Biochemist: The target is an actinomycete protein with a pyridoxamine 5'-phosphate oxidase N-terminal domain. Its sequence is: MSDTGPRGVIDPRYGDASATAPPWTEIERRLTEAQLYWIVSVRVDGRPHTVPLVGVWHDGSFAFCTGPREQKVRNLDADPHVAVTTGSTGAGGWDSGVELVVEGTAARVTDRGALQSLADAWYAKYGDDWAFDVREDRFVERGDTGGGSDGAWVYRVEPTTVLAFGGSHGQTAYRF

The starting minibinder, 72 residues long, is: GFSELLDELERKFRRFFDDDDDEAVYQAAQVLYLRNRDSLSPDQRARFRALIRRFRRRLWSNRRRGDDEDEA

Co-folded model of the target and the binder:
């Protein structure tokens, strides 16, 4: 196990600065295991757009897919900045719960090898519930025999900052 | 229970002619599924999976009702 990721820095305004920040490997595990995320993008008029989705934490970034005519695609065409959130307040209290925010920029993935790796990651994580094939530069439902340009575009969110909230450390920042 | 909620979601899909609601219905269906899937029977999961795929087919089409390919 290698800890080559960013070091966590506790924000002294909101947490006990003498507490130990969670190691990045713990935060990355939580990002990987989370099942549901919320993504925030910015409309052309500046208003936020916030919706739930599924996705994968893969190779140090978050990936999701979306139909090309969904609102978030129009938003990203104008401004690639996003936030992705996930987490839970568990029955074991705040000590076991961590709320996470990934801040970064979204860019479309069109390379077939990268798309195939992501489709495999989706299948490993969600099984038949979200099973995709790669067609040209996009995802399609596994087994889809339709033609044309139907399907979902895949985006990677390259992180600039991850924020973790919970426990005595309050807020911890992981800068990339 | 959840069975009645799944029936209601299926009815909504069959009755929607308004594209503006499709994203919201799809988003709600995903959340409901993920939060409940561990308590679903195999038959219920299969029904839900089929519903999700139908929503995706509609949302992921490049052509909406009335769209014209002559547009740049």
């Amino acid at each position: 196990m290698s800890d080559t990721g960013p070091r966590g820095v506790i924000d002294p305004r909101y947490g006990d600065a003498s507490a130990t920040a969670p190691p990045w490997t713990e935060i990355e595990r939580r990002l990987t295991e989370a099942q549901l995320y919320w993504i925030v993008s910015v409309r052309v008029d500046g208003r936020p757009h916030t919706v739930p989705l599924v996705g994968v934490w893969h190779d140090g970034s978050f990936a999701f897919c979306t139909g090309p005519r969904e609102q978030k695609v129009r938003n990203l065409d104008a401004d690639p900045h996003v936030a992705v959130t996930t987490g839970s307040t568990g029955a074991g209290g705040w000590d076991s719960g961590v709320e996470l925010v990934v801040e970064g920029t979204a860019a479309r993935v069109t390379d077939r090898g990268a798309l195939q790796s992501l489709a495999d990651a989706w299948y490993a994580k969600y099984g038949d519930d979200w099973a995709f094939d790669v067609r040209e530069d996009r995802f399609v439902e596994r087994g889809d025999t339709g033609g044309g340009s139907d399907g979902a575009w895949v985006y990677r969110v390259e992180p600039t900052t991850v924020l973790a909230f919970g426990g005595s450390h309050g807020q911890t920042a992981y800068r990339f | 229970g959840f069975s009645e909620l799944l029936d209601e979601l299926e009815r909504k899909f069959r009755r929607f002619f308004d594209d503006d609601d499709d994203e919201a219905v799809y988003q709600a269906a995903q959340v409901l599924y993920l939060r409940n899937r561990d308590s679903l029977s195999p038959d219920q999961r299969a029904r839900f999976r089929a519903l999700i795929r139908r929503f995706r087919r509609r949302l992921w089409s490049n052509r909406r009702r009335g769209d014209d390919e002559d547009e740049a």

What is the site like?

Structural biologist: It spans strands and loops of the target, with nonpolar residues such as L36, P52, W130 and F132 among charged ones such as R69, E70, D129 and E141. The binder approaches with its second and third helices and neighbouring loops. Every structure and binding effect here is computed, and none is measured.

Biochemist: What happens to the starting binder with R37→N in helix 2, plus R56→N and W60→K in helix 3?

Structural biologist: The variant is predicted to impair binding severely, and it has no reliable pose. The arginines originally pair with target D129 and E141, while W60 rests against target G67, F132 and A152. Losing both charge pairing and a broad aromatic surface is a plausible cause. The start remains the current lead.

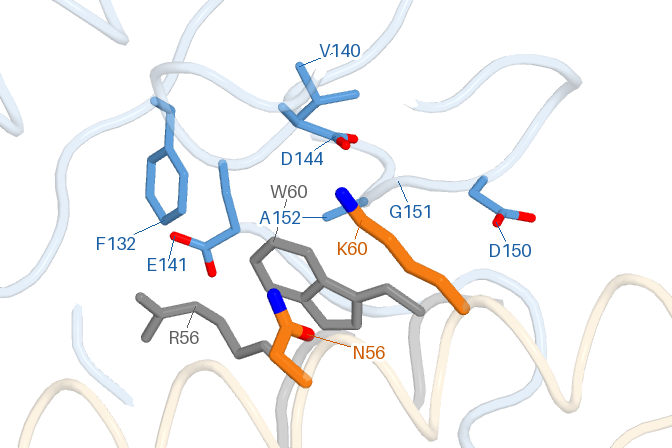
W60→K and R56→N laid onto the earlier pose near target F132, E141 and A152, with old side chains gray, new ones orange and target residues blue. Only one of the repeated predictions is pictured each time, with dashes for its possible hydrogen bonds; a bond that most other predictions lack is treated as absent in the text.

Biochemist: And W60→N, with S61→I and R64→N in the following loop?

Structural biologist: This too is predicted to impair binding greatly, leaving the placement uncertain. In the lead, S61 only grazes target R69 and D150, and R64 lies against R69. Asparagine offers little of tryptophan's packing surface, but the loop replacements may share responsibility.

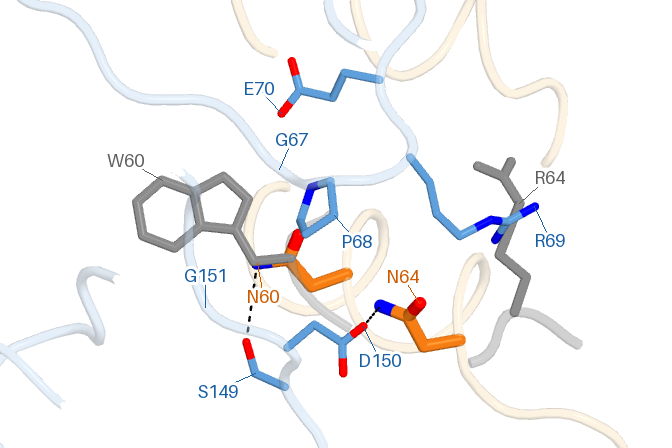
W60→N and R64→N near target G67, R69 and G151.

Biochemist: What about the loop replacements E23→N, N62→D and E69→G?

Structural biologist: Together they are predicted to improve binding. Position 23 withdraws from target E70, removing an acid from beside an acid. D62 gives up asparagine's hydrogen bond to target S149 but forms a salt bridge with R69, and binder D21 gains one with target R43. Position 69 has no lasting contact either way. Better charge matching is a reasonable inference, although binder D22 now approaches E70. All three carry forward into the current lead.

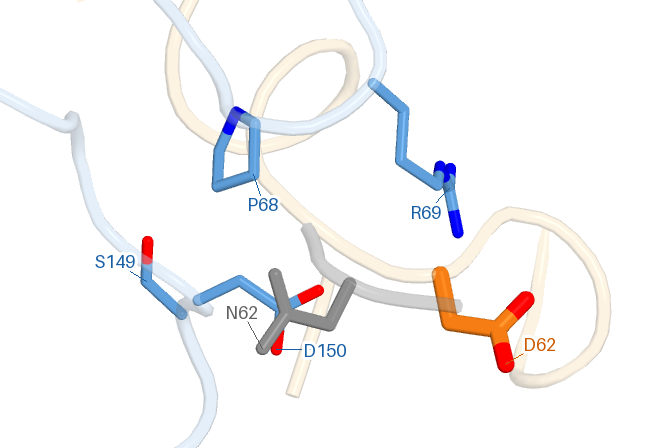
N62→D beside target R69, S149 and D150.

Biochemist: How does that lead take D21→E, with V31→E and L34→F in helix 2?

Structural biologist: The combination is predicted to impair binding sharply. E21 keeps the bridge to target R43, and F34 extends leucine's packing to target Y126. E31, however, leaves target L36 and P52 for W38. A carboxylate probably suits this nonpolar patch poorly, though its effect is not isolated.

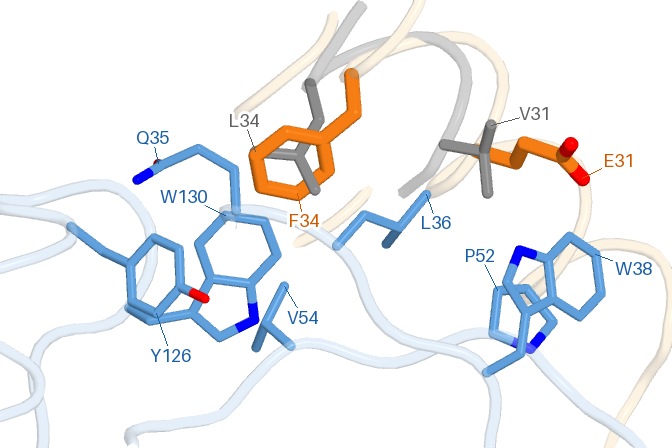
L34→F and V31→E among target L36, W38, P52 and W130.

Biochemist: Suppose we take D21→A, R49→Y and W60→Y.

Structural biologist: That is predicted to impair binding. A21 loses the bridge to target R43. On helix 3, Y49 hydrogen-bonds to the backbone of target D128 but cannot pair charges with D129. Y60 stays in tryptophan's place without reaching target F132 or E70. Any of these losses could matter.

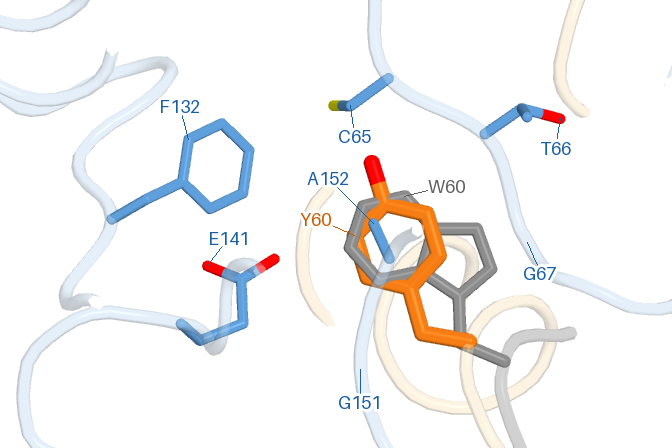
W60→Y near target T66, G67, F132 and A152.

Biochemist: And W60→Y alongside L34→F and A72→S?

Structural biologist: This variant is also predicted to impair binding. Y60 does reach target F132 here, F34 adds target V54 and Y126, and the terminal residue stays free. Binder Q30 loses its hydrogen bond to target W130. The two new rings may shift the fit, but the contacts give no clear explanation.

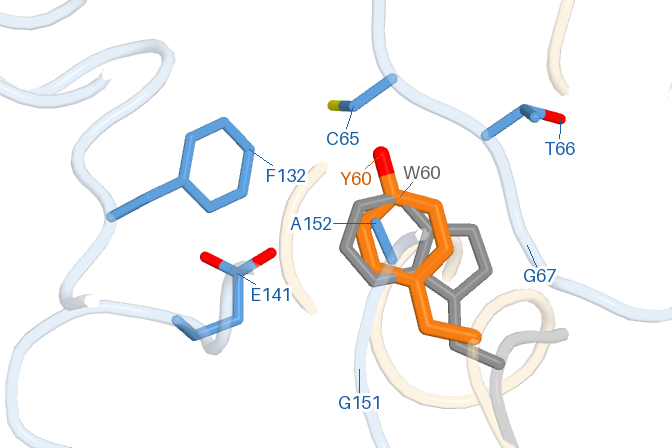
W60→Y with target G67, F132 and G151.

Biochemist: What do D22→W, R53→Q and S61→N do?

Structural biologist: They are predicted to leave binding about the same. W22 abandons aspartate's contacts with target E70, Q71 and K72, and Q53 touches target E141 without a salt bridge. The binder's D21 bridge also goes. Meanwhile, N61 adds contacts with target S149 and D150, and binder D19 pairs with target R69, so gains may offset losses. The lead is unchanged.

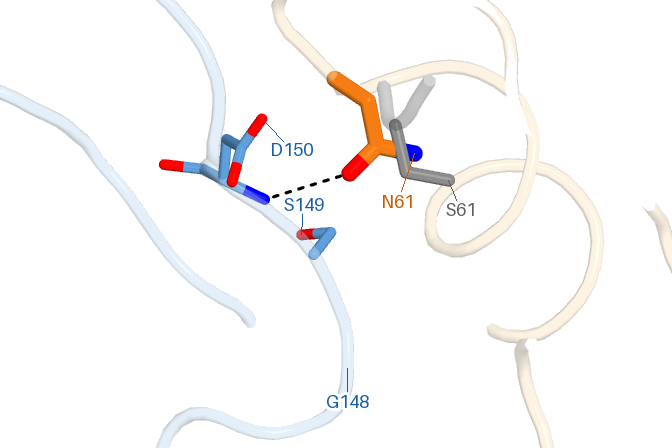
S61→N beside target G148, S149 and D150.

Biochemist: How about L34→I, R37→V and D62→P?

Structural biologist: Little change in binding is predicted, and the lead stays. I34 preserves leucine's packing and adds target V54. V37 loses target Q35 and D129, but binder R45 picks up a bridge to D129, perhaps compensating. P62 trades the bridge to target R69 for packing along G148, S149 and D150.

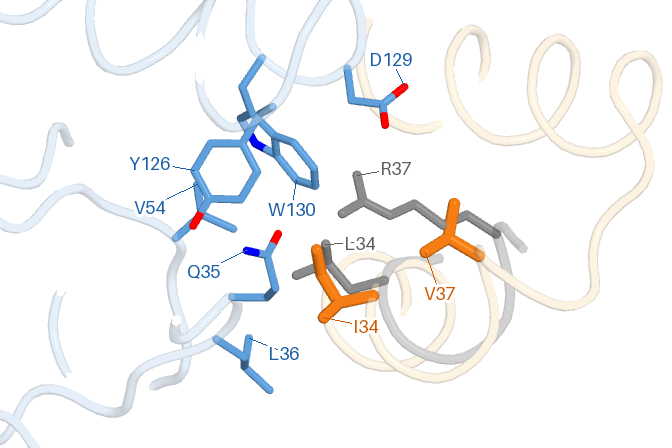
L34→I and R37→V near target Q35, L36, D129 and W130.

Biochemist: And D62→P with D21→L and Q30→E?

Structural biologist: These are predicted to impair binding substantially. P62 packs as in the previous variant, so suspicion falls more on its companions. L21 loses target R43 and H49. E30 retains glutamine's hydrogen bond and packing with target W130, but may be costly because it puts charge in largely nonpolar surroundings.

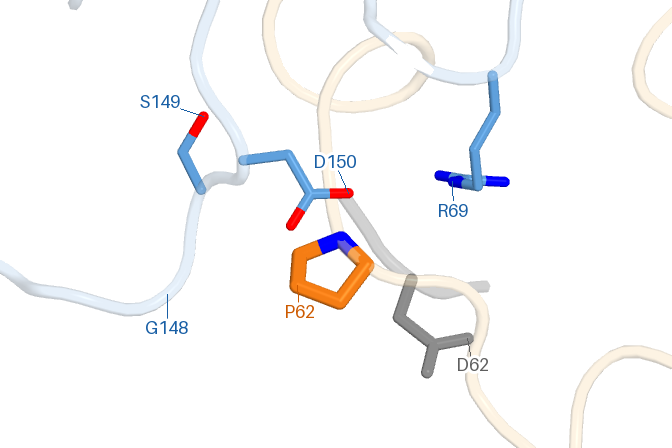
D62→P near target R69, G148, S149 and D150.

Biochemist: What comes of R49→E, D62→E and A72→K?

Structural biologist: The set is predicted to impair binding severely, with no dependable pose. R49 normally lies against target D128 and D129, so glutamate would be expected to turn attraction into repulsion. E62 lengthens the acid that pairs with target R69, and position 72 has no contact to lose. The charge reversal is the likeliest cause, though untested alone.

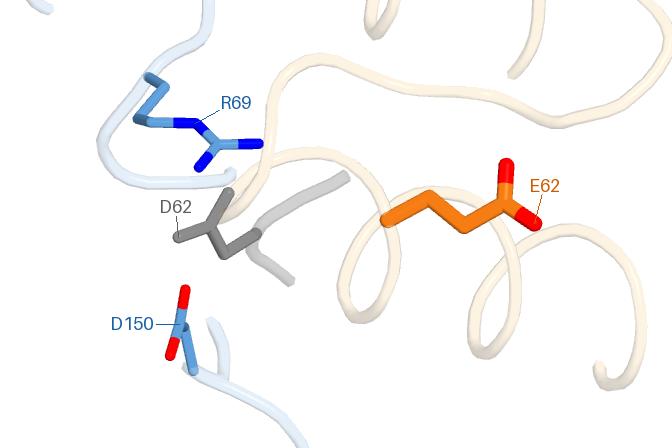
D62→E laid onto the earlier pose beside target R69 and D150.

Biochemist: Now consider D22→Y, L34→F and A72→Q.

Structural biologist: They are predicted to impair binding. Y22 loses the hold on target Q71 and K72, while Q72 on the binder stays free. F34 again adds target V54 and Y126, but the binder's Q30 hydrogen bond and its D21 and R37 bridges disappear. Phenylalanine may crowd a spot that accommodates leucine or isoleucine, though it never appears alone.

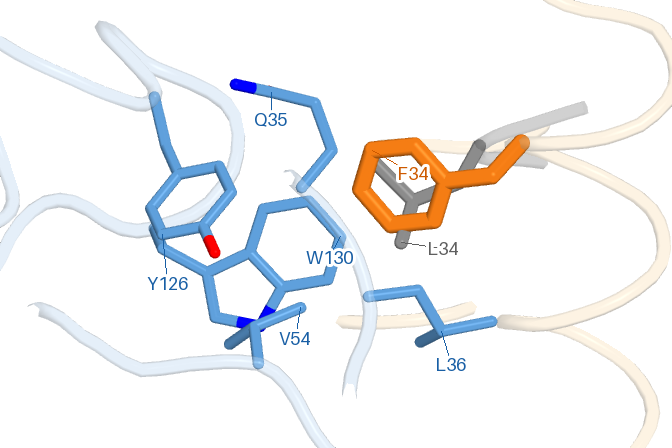
L34→F among target L36, V54, Y126 and W130.

Biochemist: What about R57→Y, S61→I and D62→R, where helix 3 ends?

Structural biologist: This is predicted to impair binding greatly, and no pose can be trusted. Tyrosine removes the charge pairing with target D144, and R62 would face the like charge of target R69. S61 bonds to R69 through backbone. Since asparagine seems tolerated there, isoleucine's branched, nonpolar side chain may be a further problem.

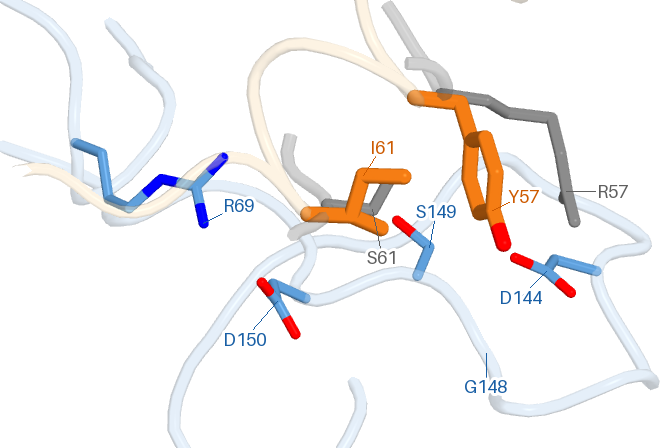
S61→I and R57→Y laid onto the earlier pose near target R69, D144 and D150.

Biochemist: And D21→L, Q30→R and R49→K?

Structural biologist: The variant is predicted to impair binding heavily, again without a settled pose. Leucine cannot pair with target R43, and arginine brings a long, charged side chain to target W130. Lysine keeps the positive charge facing target D129 but lacks arginine's hydrogen-bonding geometry. Their effects cannot be separated.

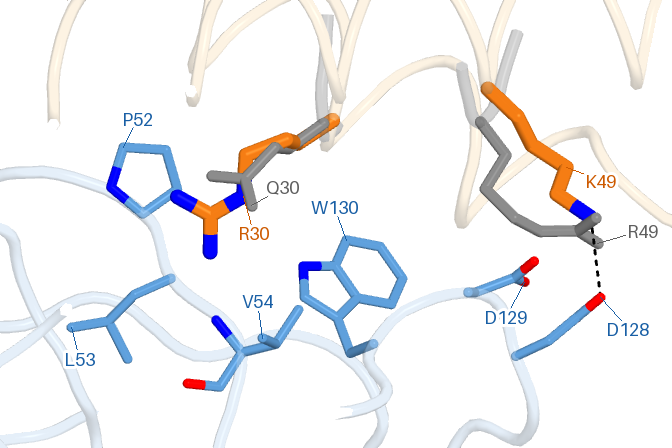
R49→K and Q30→R near target P52, D128, D129 and W130.

Biochemist: What happens with Q27→N, Q30→L and E71→S?

Structural biologist: They are predicted to improve binding. L30 gives up the hydrogen bond to target W130 but nestles against P52, L53 and W130, and binder V31 now reaches target W38. N27 still touches P52, and position 71 remains free. A better-filled nonpolar patch would fit both this result and the setbacks with charged residues at 30, though leucine cannot take sole credit. All three join the current lead.

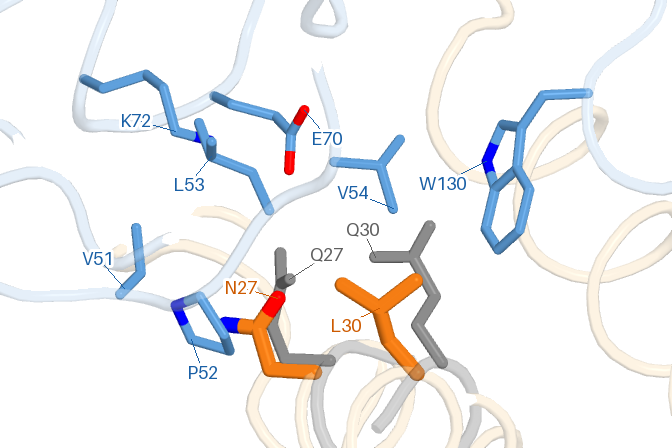
Q30→L and Q27→N against target P52, L53 and W130.

Biochemist: From there, what about S3→D, D38→A and R64→P?

Structural biologist: The trio is predicted to impair binding. Positions 3 and 38, in helices 1 and 2, make no lasting contact before or after. P64 only skims target R69, removing a like-charge pairing, yet the distant binder D22 loses target V51 and E70. Proline may alter the loop's shape, but the contacts leave the cause unclear.

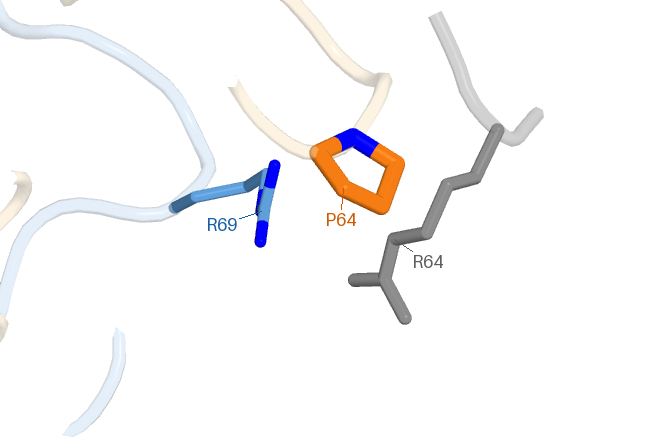
R64→P beside target R69, with the old binder laid onto the new pose.

Biochemist: And D19→G, D67→G and D70→Q?

Structural biologist: These are predicted to impair binding, although none of these loop positions holds the target before or after. Elsewhere, binder D21 loses target R43 and binder D22 loses V51. Greater flexibility or reduced negative charge could be acting indirectly.

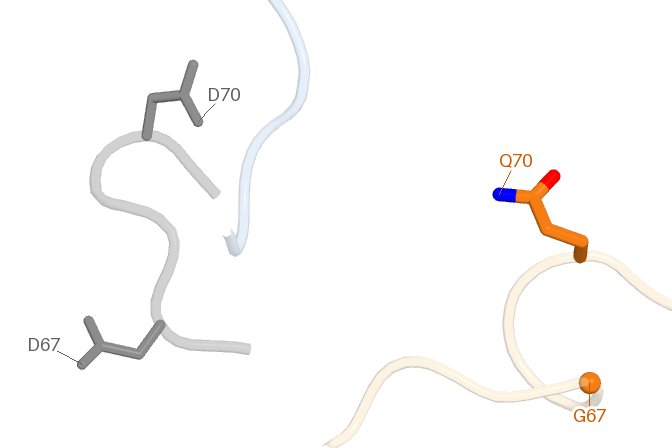
D70→Q and D67→G, with the old binder laid onto the new pose and no target residue close enough to draw.

Biochemist: Which design comes out best overall?

Structural biologist: The current lead, carrying E23→N, Q27→N, Q30→L, N62→D, E69→G and E71→S. It is predicted to improve binding greatly over the start, with a confidently modelled interface. Its sequence is: GFSELLDELERKFRRFFDDDDDNAVYNAALVLYLRNRDSLSPDQRARFRALIRRFRRRLWSDRRRGDDGDSA

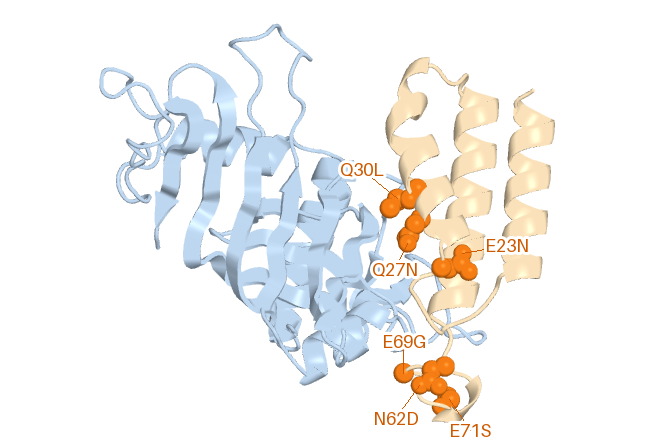
The final complex, with the target pale blue, the binder pale orange and side chains that differ from the start as orange spheres.

Biochemist: So what does this target want from a binder?

Structural biologist: The predictions favor a nonpolar face on helix 2, with binder L30, V31 and L34 covering target L36, W38, P52, L53 and W130. They favor tryptophan at binder 60, against target G67, F132 and A152. Positive side chains suit the target's acids: binder R37, R45 and R49 meet D129, R56 meets E141, and R57 meets D144. Binder D21 and D22 in turn meet target R43 and K72. Some bridges appear dispensable, including those from binder 37 and 53. Binder 62, near target R69, accommodates aspartate or proline.

The predictions argue against charge at binder 30 or 31, phenylalanine at 34, isoleucine at 61, charge reversal at 49 or 62, and replacing D21 or W60. Even loop residues away from the target may matter. Because every replacement comes with others, these preferences remain inferences.